# Reading a Minibinder Interface, One Change at a Time

The target is UPF0102 protein A3I56_01635 from Candidatus Roizmanbacteria, and the binder is a minibinder of 68 residues.

Target sequence: MNQRGQWGEDHAVEYLLSNDYKILVRNFRTPHGEIDIICSHDDTLVFVEVKTRKGNLYGNPYESVTPFKRYKMQRAAAEYLRVSNEGSVLTQFDVISIILNNGKAALMHFKNAIEA

Starting binder sequence: MKIPKGRGGFTIRVRRDGDTVIIDMVEARRRATRRERRAVERFAEQVLAALERDEDDIDVHFDADDDR

Predicted starting complex, target first:
């Protein structure tokens, strides 16, 4: 993970913690896919994709979560549920989008941004 | 700071945490559409640009549904 990705993930974790989320796993990787952050909040298991980009100086639309990326995240989530032996738990797929600009950042949390 | 609600049926709350601006959707139970997410990101870019200019009167428009 490059420095920008590490920075963005660290910021996302700080944000989640300050909002009473419990961080369970970071950088959960399987042969079939990966999830940046797995956390829990209000008895819901939340799978988070973190997107970080530089601001308007070279502004392109952020990469949306493609159908292929969504599929890989869902496979990784299923593997997590299997190995953690989770029974009946509510799950949710979120995106945290972070824009960096000259030492300042904007963080946006899009809940349920990825359809199952 | 509170931004007026768009016709999309959600309210954006903007708060600052050090050098980071946090943009929360107050009615988080409803899924934001792709158009709404893009609008929120454009708004975030405007806020960051205004903060770099150190402006007291930030004239930032958020409109997820206003195309009329």
């Amino acid at each position: 993970m490059n420095q920008r990705g590490q920075w963005g993930e660290d910021h996302a974790v700080e944000y989640l913690l300050s909002n009473d989320y419990k961080i369970l796993v970071r950088n959960f990787r399987t042969p079939h896919g990966e999830i940046d952050i797995i956390c829990s909040h209000d008895d819901t298991l939340v799978f988070v994709e973190v997107k970080t980009r530089k601001g308007n100086l070279y502004g392109n639309p952020y990469e949306s979560v493609t159908p292929f990326k969504r599929y890989k995240m869902q496979r990784a989530a299923a593997e997590y549920l299997r190995v953690s032996n989770e029974g009946s738990v509510l799950t949710q797929f979120d995106v945290i989008s972070i824009i960096l600009n000259n030492g300042k950042a904007a963080l946006m949390h899009f809940k349920n941004a990825i359809e199952a | 700071m509170k931004i007026p609600k768009g016709r999309g049926g959600f309210t954006i709350r903007v708060r600052r945490d050090g050098d980071t601006v946090i943009i929360d959707m107050v009615e988080a139970r409803r899924r934001a559409t792709r158009r709404e997410r893009r609008a929120v990101e454009r708004f975030a870019e405007q806020v960051l640009a205004a903060l770099e200019r150190d402006e007291d009167d930030i004239d930032v428009h958020f409109d997820a549904d206003d195309d009329r």

## The site

The target offers a mixed surface. One helix contributes His11, Tyr15, Ser18 and Asn19. Beside it, a strand running through Lys104, Ala105, Leu107, Met108 and Phe110 has a mostly nonpolar character, with Ile99 and Tyr62 nearby. Positive charge comes from Arg53, Lys104 and Lys111, and a loop from Lys111 to Glu115 closes one side.

The starting binder meets this surface with a strand and a helix. Backbone hydrogen bonds join its Val21 and Ile23 to the target's Ala105 and Leu107. On its helix 1, Val40, Ala44 and Leu48 cover nonpolar target residues, while Glu41 and Glu45 form salt bridges with the target's Arg53. Binder Asp19 pairs with target Lys104.

Everything below, structures and outcomes alike, is computed by a structural model: plausible, but not tested by measurement.

Each trial alters the running best, which at first is the starting design. A change is kept only if the new version ranks better.

## Trial 1: R15Y + A32P

What happens when binder Arg15, on strand 2, becomes tyrosine and Ala32, in a loop, becomes proline?

Prediction: the pair scores above the starting design, so both changes carry forward. Arg15 lies only lightly against the target's Tyr15 and Asn19; the new tyrosine hydrogen-bonds to Asn19. Pro32 gains slight contact with target Lys111, Asn112 and Ala113, where Ala32 has none that lasts. Nearby, binder Arg13 also hydrogen-bonds to Asn19, Ile23 adds a backbone hydrogen bond with His109, and Asp24 forms a salt bridge with Lys111. The added polar contacts may help, but the two changes arrive together and neither can claim the gain.

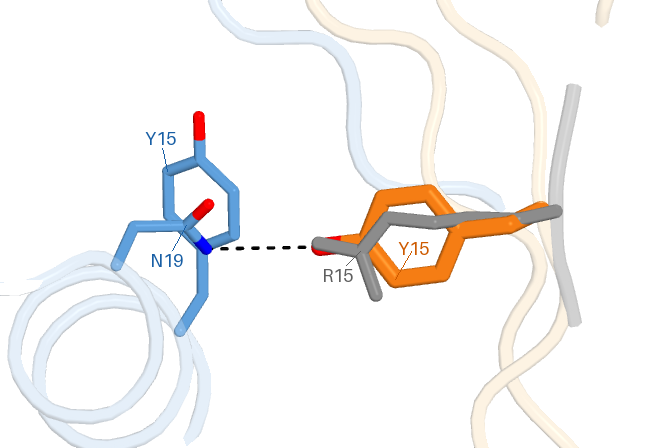
Close-up of R15Y with target residues Tyr15 and Asn19; the old side chain is gray, the new one orange and the target blue. Throughout, dashed lines are the polar contacts of just the one model drawn; the discussion ignores those that don't recur across predictions.

## Trial 2: D24F

Binder Asp24 sits on strand 3. Can a large aromatic side chain take its place?

Prediction: this version ranks far worse, and the running best stays. Asp24 hydrogen-bonds to the target's Tyr15 and forms a salt bridge with Lys111. With Phe24, the model settles on no dependable placement for the binder, so there are no new contacts to read. A likely reason is that phenylalanine can offer neither the charge nor the hydrogen bond.

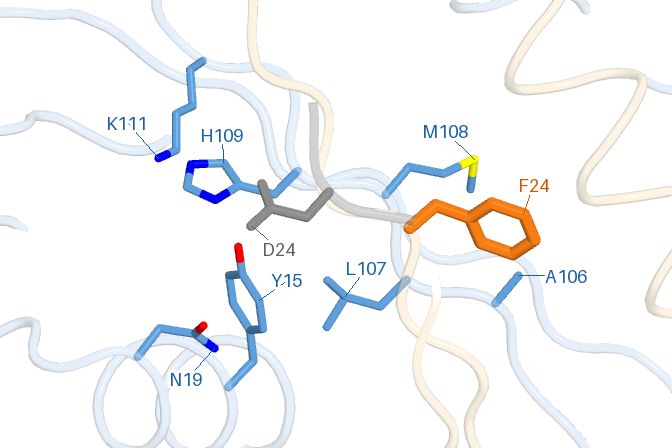
Close-up of D24F with target residues Tyr15, Asn19, Ala106, Leu107, Met108, His109 and Lys111.

## Trial 3: V40A

On helix 1, binder Val40 is trimmed to alanine. How much can two missing methyl groups matter?

Prediction: a great deal, since the variant scores far below the running best and is dropped. Val40 rests against the target's Met108 and Phe110, both nonpolar. The model cannot place the alanine version with any certainty. The smaller side chain probably covers too little of that nonpolar surface.

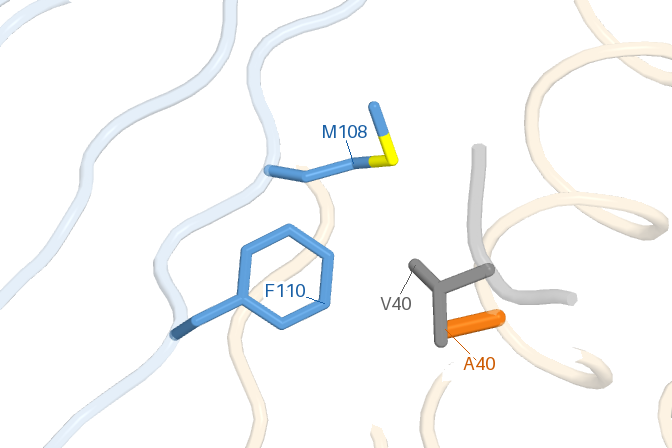
Close-up of V40A with target residues Met108 and Phe110.

## Trial 4: R16K + D24N

Two conservative swaps come together: Arg16 on strand 2 becomes lysine, keeping its charge, and Asp24 on strand 3 becomes asparagine, losing its charge. Does the design notice?

Prediction: hardly, as it ranks level with the running best, which stays in place. Arg16 sits close to the target's Lys104, like charge near like, and Lys16 makes no lasting contact. Asn24 keeps the hydrogen bond to target Tyr15 but gives up the salt bridge with Lys111. Arg13's bond to Asn19 and Met25's backbone bond with His109 also disappear. Keeping a polar side chain at 24 may soften the loss of charge, though the paired change leaves this unproven.

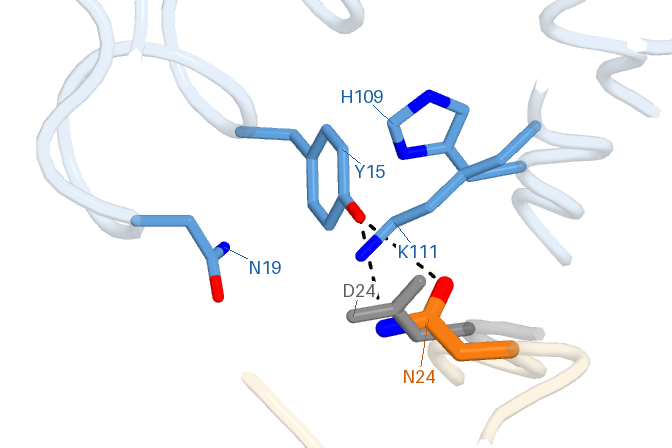
Close-up of D24N with target residues Tyr15, Asn19, His109 and Lys111.

## Trial 5: Y15L + E41D

Tyr15, introduced on strand 2, becomes leucine, while Glu41 on helix 1 is shortened to aspartate. Do these changes cost anything?

Prediction: the outcome is no real difference, and the running best remains. Leu15 loses the hydrogen bond to target Asn19. Asp41 keeps the salt bridge with Arg53 and the contact with Tyr62, but drops Met108 and the hydrogen bond to Ser97. Elsewhere, Arg13 loses Asn19, Ile22 loses Leu107 and Asp24 loses target Tyr15, while Glu45 gains contact with Gly55. Retaining the acid near Arg53 may help offset the losses, but the contacts alone do not explain the even result.

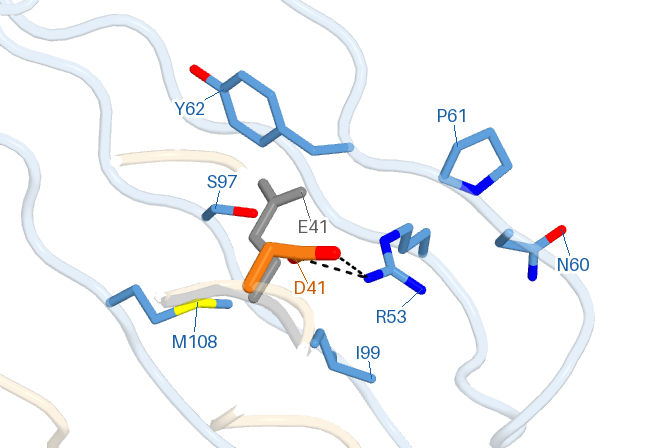
Close-up of E41D with target residues Arg53, Asn60, Pro61, Tyr62, Ser97, Ile99 and Met108.

## Trial 6: V26E + A44W

Here Val26 on strand 3 becomes glutamate, and Ala44 on helix 1 becomes tryptophan. Is there room for both?

Prediction: the double variant ranks far worse, so neither change is kept. Val26 only grazes the target's Lys111, whereas Ala44 lies against Met108. The altered binder has no reliable modelled placement. Tryptophan's bulk could be hard to fit where alanine sat, but this trial cannot separate its effect from that of Glu26.

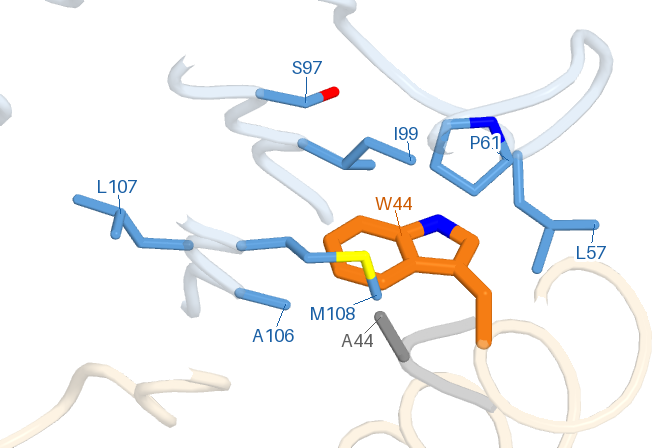
Close-up of A44W with target residues Leu57, Pro61, Ser97, Ile99, Ala106, Leu107 and Met108.

## Trial 7: E41D

Now the shortened acid on helix 1 is tried alone. Does aspartate still serve at position 41?

Prediction: it does about as well as glutamate, scoring neither clearly above nor below the running best, which is unchanged. Asp41 again holds the salt bridge with the target's Arg53 and touches Tyr62, while losing Met108 and the hydrogen bond to Ser97. Leu48 also loses Ala106, and Glu52 loses its hydrogen bond to Asn102. The preserved negative charge opposite Arg53 is a plausible reason the shorter side chain is tolerated.

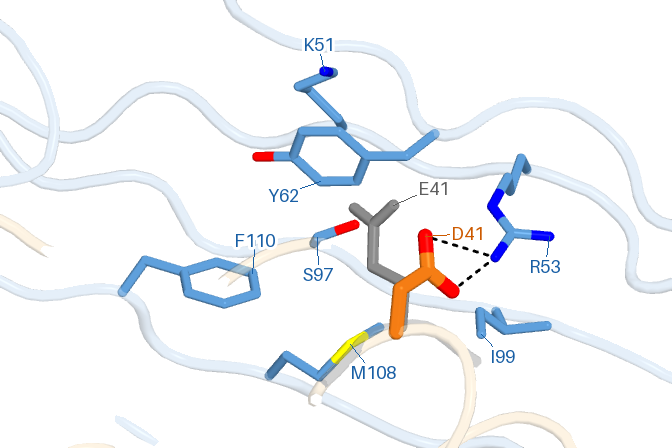
Close-up of E41D with target residues Lys51, Arg53, Tyr62, Ser97, Ile99, Met108 and Phe110.

## Trial 8: R38N

Binder Arg38, on helix 1, is replaced by the shorter, uncharged asparagine. Is the positive charge needed?

Prediction: apparently not, because the variant ranks about the same; the running best stays. Both the old arginine and the new asparagine rest against the target's Tyr62. With that contact kept and no charged partner lost, a neutral result is reasonable.

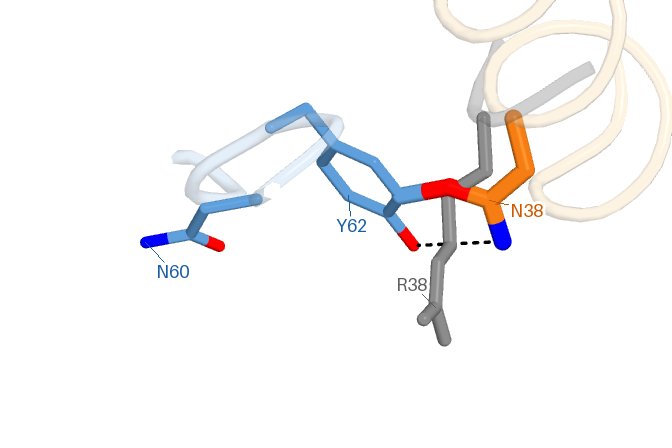
Close-up of R38N with target residues Asn60 and Tyr62.

## Trial 9: R16V + E52M

Two charged residues become nonpolar: Arg16 on strand 2 turns into valine, and Glu52 on helix 1 into methionine. Which matters more, removing a repulsion or keeping a polar contact?

Prediction: the combination scores far below the running best and is set aside. Arg16 faces like charge at target Lys104, so losing it might look harmless. Glu52, however, hydrogen-bonds to Asn101 and Asn102, which methionine's side chain is poorly suited to replace. That loss may contribute, but the model gives no trustworthy placement, and the two effects remain tangled.

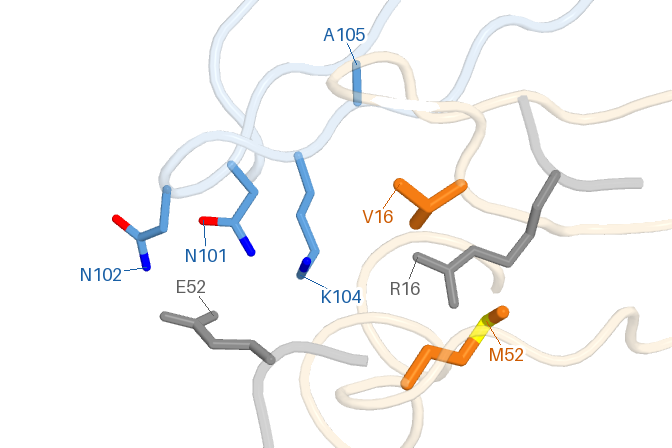
Close-up of R16V + E52M, laid onto the earlier design's pose, with target residues Asn101, Asn102, Lys104 and Ala105.

## Trial 10: I22A + D24Y

Two neighbors on strand 3 change: Ile22 shrinks to alanine, and Asp24 grows into tyrosine. Can the interface absorb both?

Prediction: it ranks on a par with the running best, which is retained. Yet the binder settles in a different position. Ala22 no longer reaches the target's Tyr15 or Leu107, and Tyr24 has no lasting target contact. Arg13 and binder Tyr15 lose Asn19, and Asp19 loses its backbone bond with Ala105. In exchange, Gly9 and Thr11 form backbone hydrogen bonds with Lys111 and His109, and Phe10 meets Phe110. These replacement contacts may compensate, so the result says little about either change in the original position.

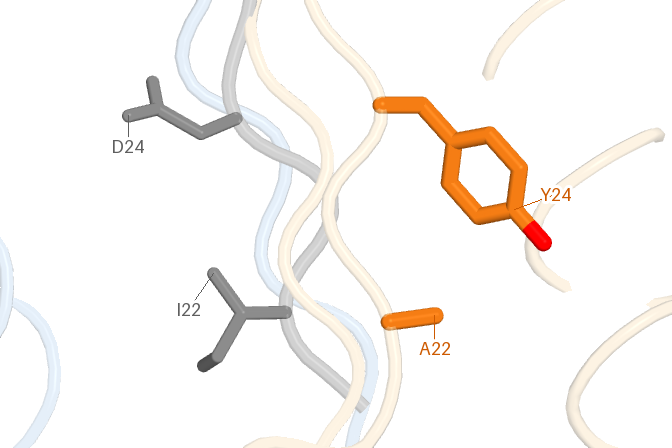
Close-up of I22A + D24Y, with the old binder laid onto the new pose and no target residue close enough to be drawn.

## Trial 11: L48Y

Leu48 lies on helix 1. Would tyrosine, larger and partly polar, serve there?

Prediction: the variant ranks far worse, leaving the running best as it was. Leu48 contacts Ile99, Lys104, Ala105 and Ala106 on the target, a broad patch for one side chain. Once tyrosine replaces it, the binder's placement is no longer dependable. The extra size is a likely problem in a space already filled by leucine.

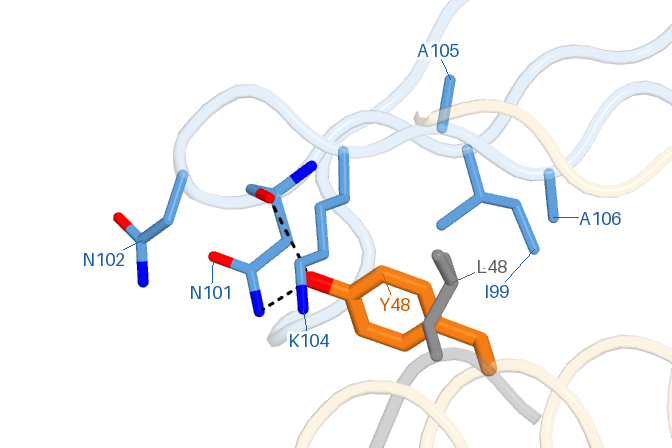
Close-up of L48Y with target residues Ile99, Asn101, Asn102, Lys104, Ala105 and Ala106.

## Trial 12: V40N

Position 40 on helix 1 returns, this time with asparagine, which is polar but not much larger than valine. Is size enough?

Prediction: no; the score falls far below the running best, and Val40 stays. Valine touches the target's Met108 and Phe110, and the asparagine version cannot be placed with confidence. A polar side chain probably suits these nonpolar neighbors poorly.

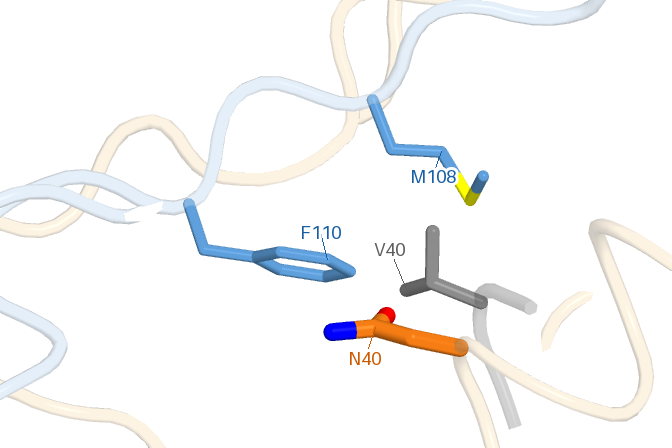
Close-up of V40N, laid onto the earlier design's pose, with target residues Met108 and Phe110.

## Trial 13: R37I

Arg37, also on helix 1, becomes isoleucine. What does the interface do with a nonpolar side chain in place of a charged one?

Prediction: the design ranks better than the running best, so Ile37 is carried forward. Arg37 contacts the target's Phe110. Ile37 keeps that contact and adds Tyr62. A nonpolar side chain is likely a better match for these two aromatic residues, and here the change stands alone.

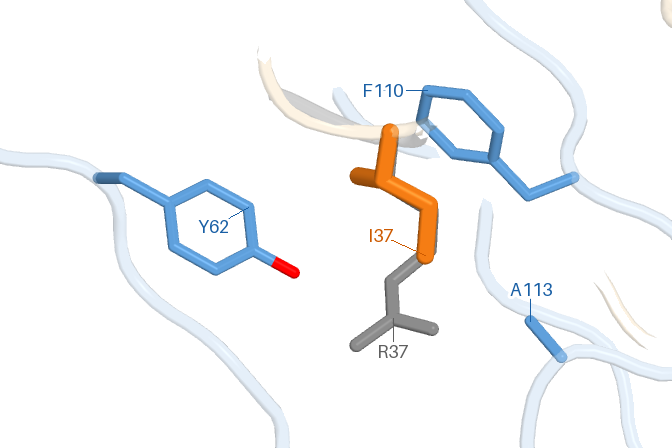
Close-up of R37I with target residues Tyr62, Phe110 and Ala113.

## Trial 14: D24L + V40L

Leucine enters twice, replacing Asp24 on strand 3 and Val40 on helix 1. Is a nonpolar side chain welcome at both places?

Prediction: the pair ranks far worse, and both changes are discarded. Leu24 only brushes the target's Tyr15 and His109, losing Asp24's hydrogen bond and its salt bridge with Lys111. Leu40 keeps Phe110 but loses Met108. Arg13 and binder Tyr15 also lose Asn19, and Ile23 loses its backbone bond with His109. Removing the acid at 24 is a plausible cost, though the share owed to each change is unknown.

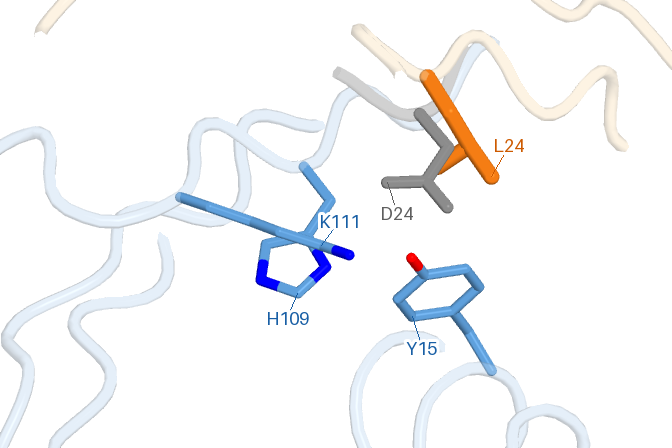
Close-up of D24L with target residues Tyr15, His109 and Lys111.

## Trial 15: D24W

Tryptophan now replaces Asp24 by itself. Can a broad aromatic surface make up for a lost charge?

Prediction: not fully, since the variant scores below the running best, though not drastically; Asp24 stays. Trp24 rests against the target's Lys111 but gives up the salt bridge with it and the hydrogen bond to Tyr15. Arg13 loses Asn19, while Glu41 gains contact with Pro61. The new contact with Lys111 probably does not repay the loss of opposite charge.

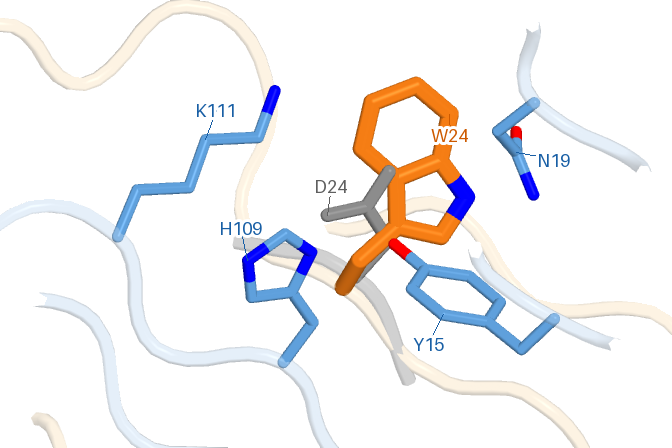
Close-up of D24W with target residues Tyr15, Asn19, His109 and Lys111.

## Trial 16: I12L

Ile12, on strand 2, becomes leucine, a side chain of the same size but different shape. Can so small a swap register?

Prediction: it does, ranking better than the running best, and Leu12 carries forward. Neither side chain has a lasting contact with the target. Arg31 even loses its salt bridge with Glu115, and Leu48 loses contact with Asn101. The contacts therefore do not explain the improvement; an effect within the binder itself is possible but not shown.

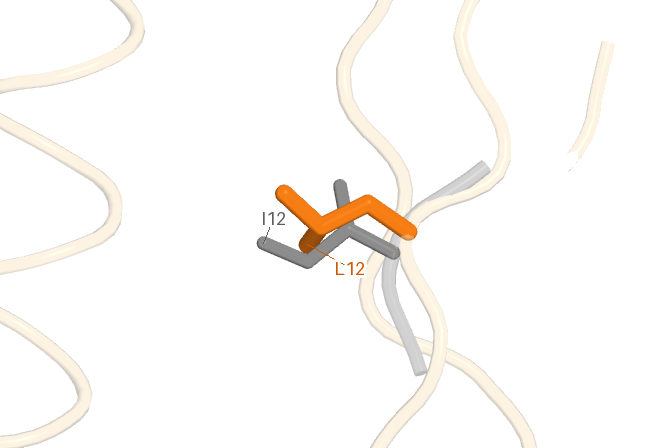
Close-up of I12L, with no target residue close enough to be drawn.

## Trial 17: I22Q

Ile22 on strand 3 becomes glutamine, which is similar in length but polar. Does this position accept it?

Prediction: poorly, for the variant ranks far worse and the running best holds. Ile22 touches the target's Tyr15 and Leu107; Gln22 keeps only Tyr15. Binder Arg13 and Tyr15 both lose Asn19, and Asp24 loses its salt bridge with Lys111. A polar side chain is probably a poor partner for Leu107.

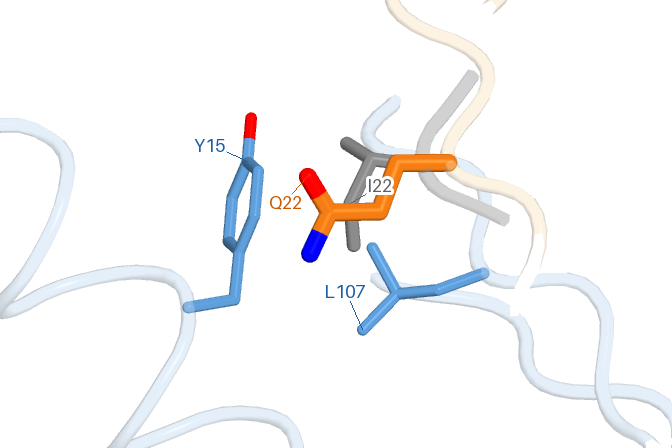
Close-up of I22Q with target residues Tyr15 and Leu107.

## Trial 18: P32Y

Pro32, introduced in the loop, becomes tyrosine. Would a bigger side chain reach more of the target?

Prediction: the change scores far below the running best, so proline remains. Pro32 contacts the target's Ala113, but Tyr32 merely skims Lys111, and Arg31 loses Ala113 too. There are gains: Met25 touches His109, and Ala28 touches Lys111 while its backbone hydrogen-bonds to Asn112. They evidently do not rescue the score. Tyrosine's bulk may disturb the small contact around Ala113.

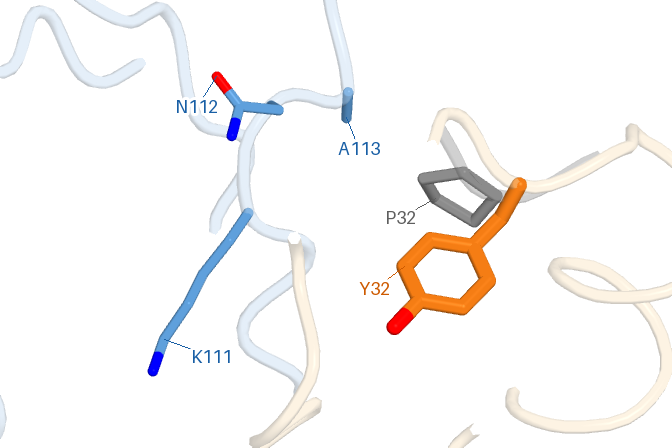
Close-up of P32Y with target residues Lys111, Asn112 and Ala113.

## Trial 19: A44I

Ala44 on helix 1 becomes isoleucine, adding nonpolar surface beside a nonpolar target residue. Is more better here?

Prediction: no, the variant ranks far worse and Ala44 is retained. Ile44 keeps the target's Met108 and adds Pro61, but the binder moves. Asp19 loses its salt bridge with Lys104, with Asp54 forming one instead, and both Arg31 and Pro32 lose Ala113. The larger side chain may force this shift by crowding the helix against the target.

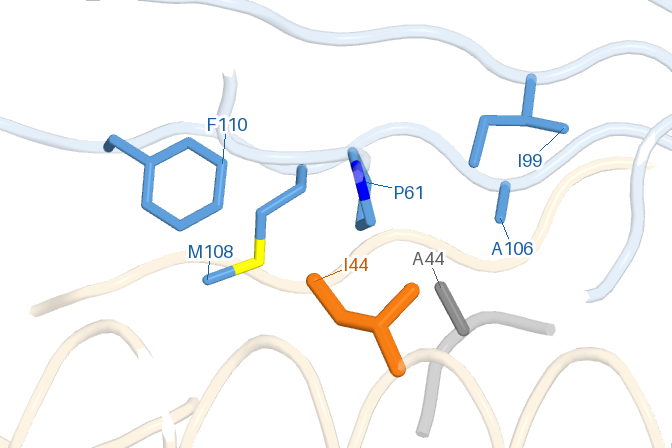
Close-up of A44I with target residues Pro61, Ile99, Ala106, Met108 and Phe110.

## The overall best

The best design is the one that emerges from Trial 16. It carries I12L + R15Y + A32P + R37I and ranks far better than the starting design, with a confidently modelled interface.

Final binder sequence: MKIPKGRGGFTLRVYRDGDTVIIDMVEARRRPTRREIRAVERFAEQVLAALERDEDDIDVHFDADDDR

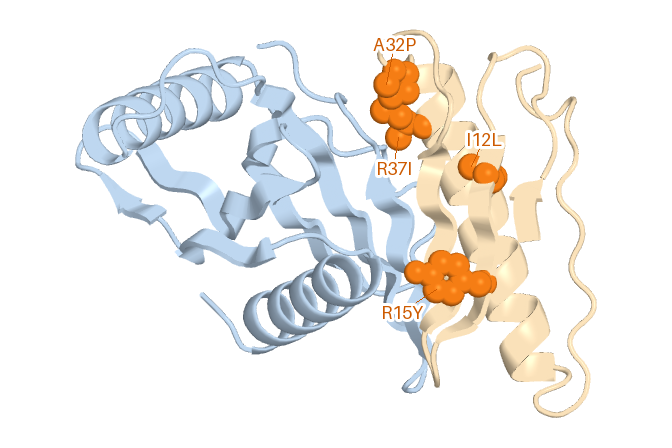
The whole final complex, with the target pale blue, the binder pale orange and the side chains that differ from the start shown as orange spheres.

## What this target wants from a binder

The predictions favor a nonpolar helix face against the target's Met108, Phe110 and Ile99. Binder position 40 wants valine: alanine and asparagine each fare far worse alone, and leucine does so alongside another change. Position 44 favors a small alanine; isoleucine fails alone, and tryptophan fails in a pair. Leucine suits position 48, where tyrosine does not. At position 37, isoleucine is favored over arginine beside Phe110.

On the binder's strand 3, backbone hydrogen bonds from Val21, Ile23 and Met25 line up with the target strand. Position 22 favors isoleucine over polar glutamine; alanine appears only in a shifted, paired variant, so its own effect is open. Position 24 favors aspartate, near target Tyr15 and Lys111. Phenylalanine and tryptophan score lower there. Asparagine and tyrosine hold level only in combinations, so the acid is a preference rather than a proven requirement.

Charge should complement the target's. An acid at position 41 suits the area around Arg53, and either glutamate or aspartate serves. Glu45 and Asp19 offer acids to Arg53 and Lys104, though neither is tested by a change. Keeping Glu52 near Asn101 is prudent, but its only trial also alters Arg16.

Some lessons stay modest. Position 32 favors proline over tyrosine, while its advantage over alanine is seen only together with R15Y. Tyrosine at 15 can bond to Asn19, yet leucine there, paired with E41D, costs nothing clear. Position 38 tolerates asparagine. Leucine at 12 helps for reasons the contacts do not reveal.

Above all, the predictions advise against oversized side chains at 44 and 48, polar ones at 22 and 40, and giving up the acid at 24 without a replacement for its contacts.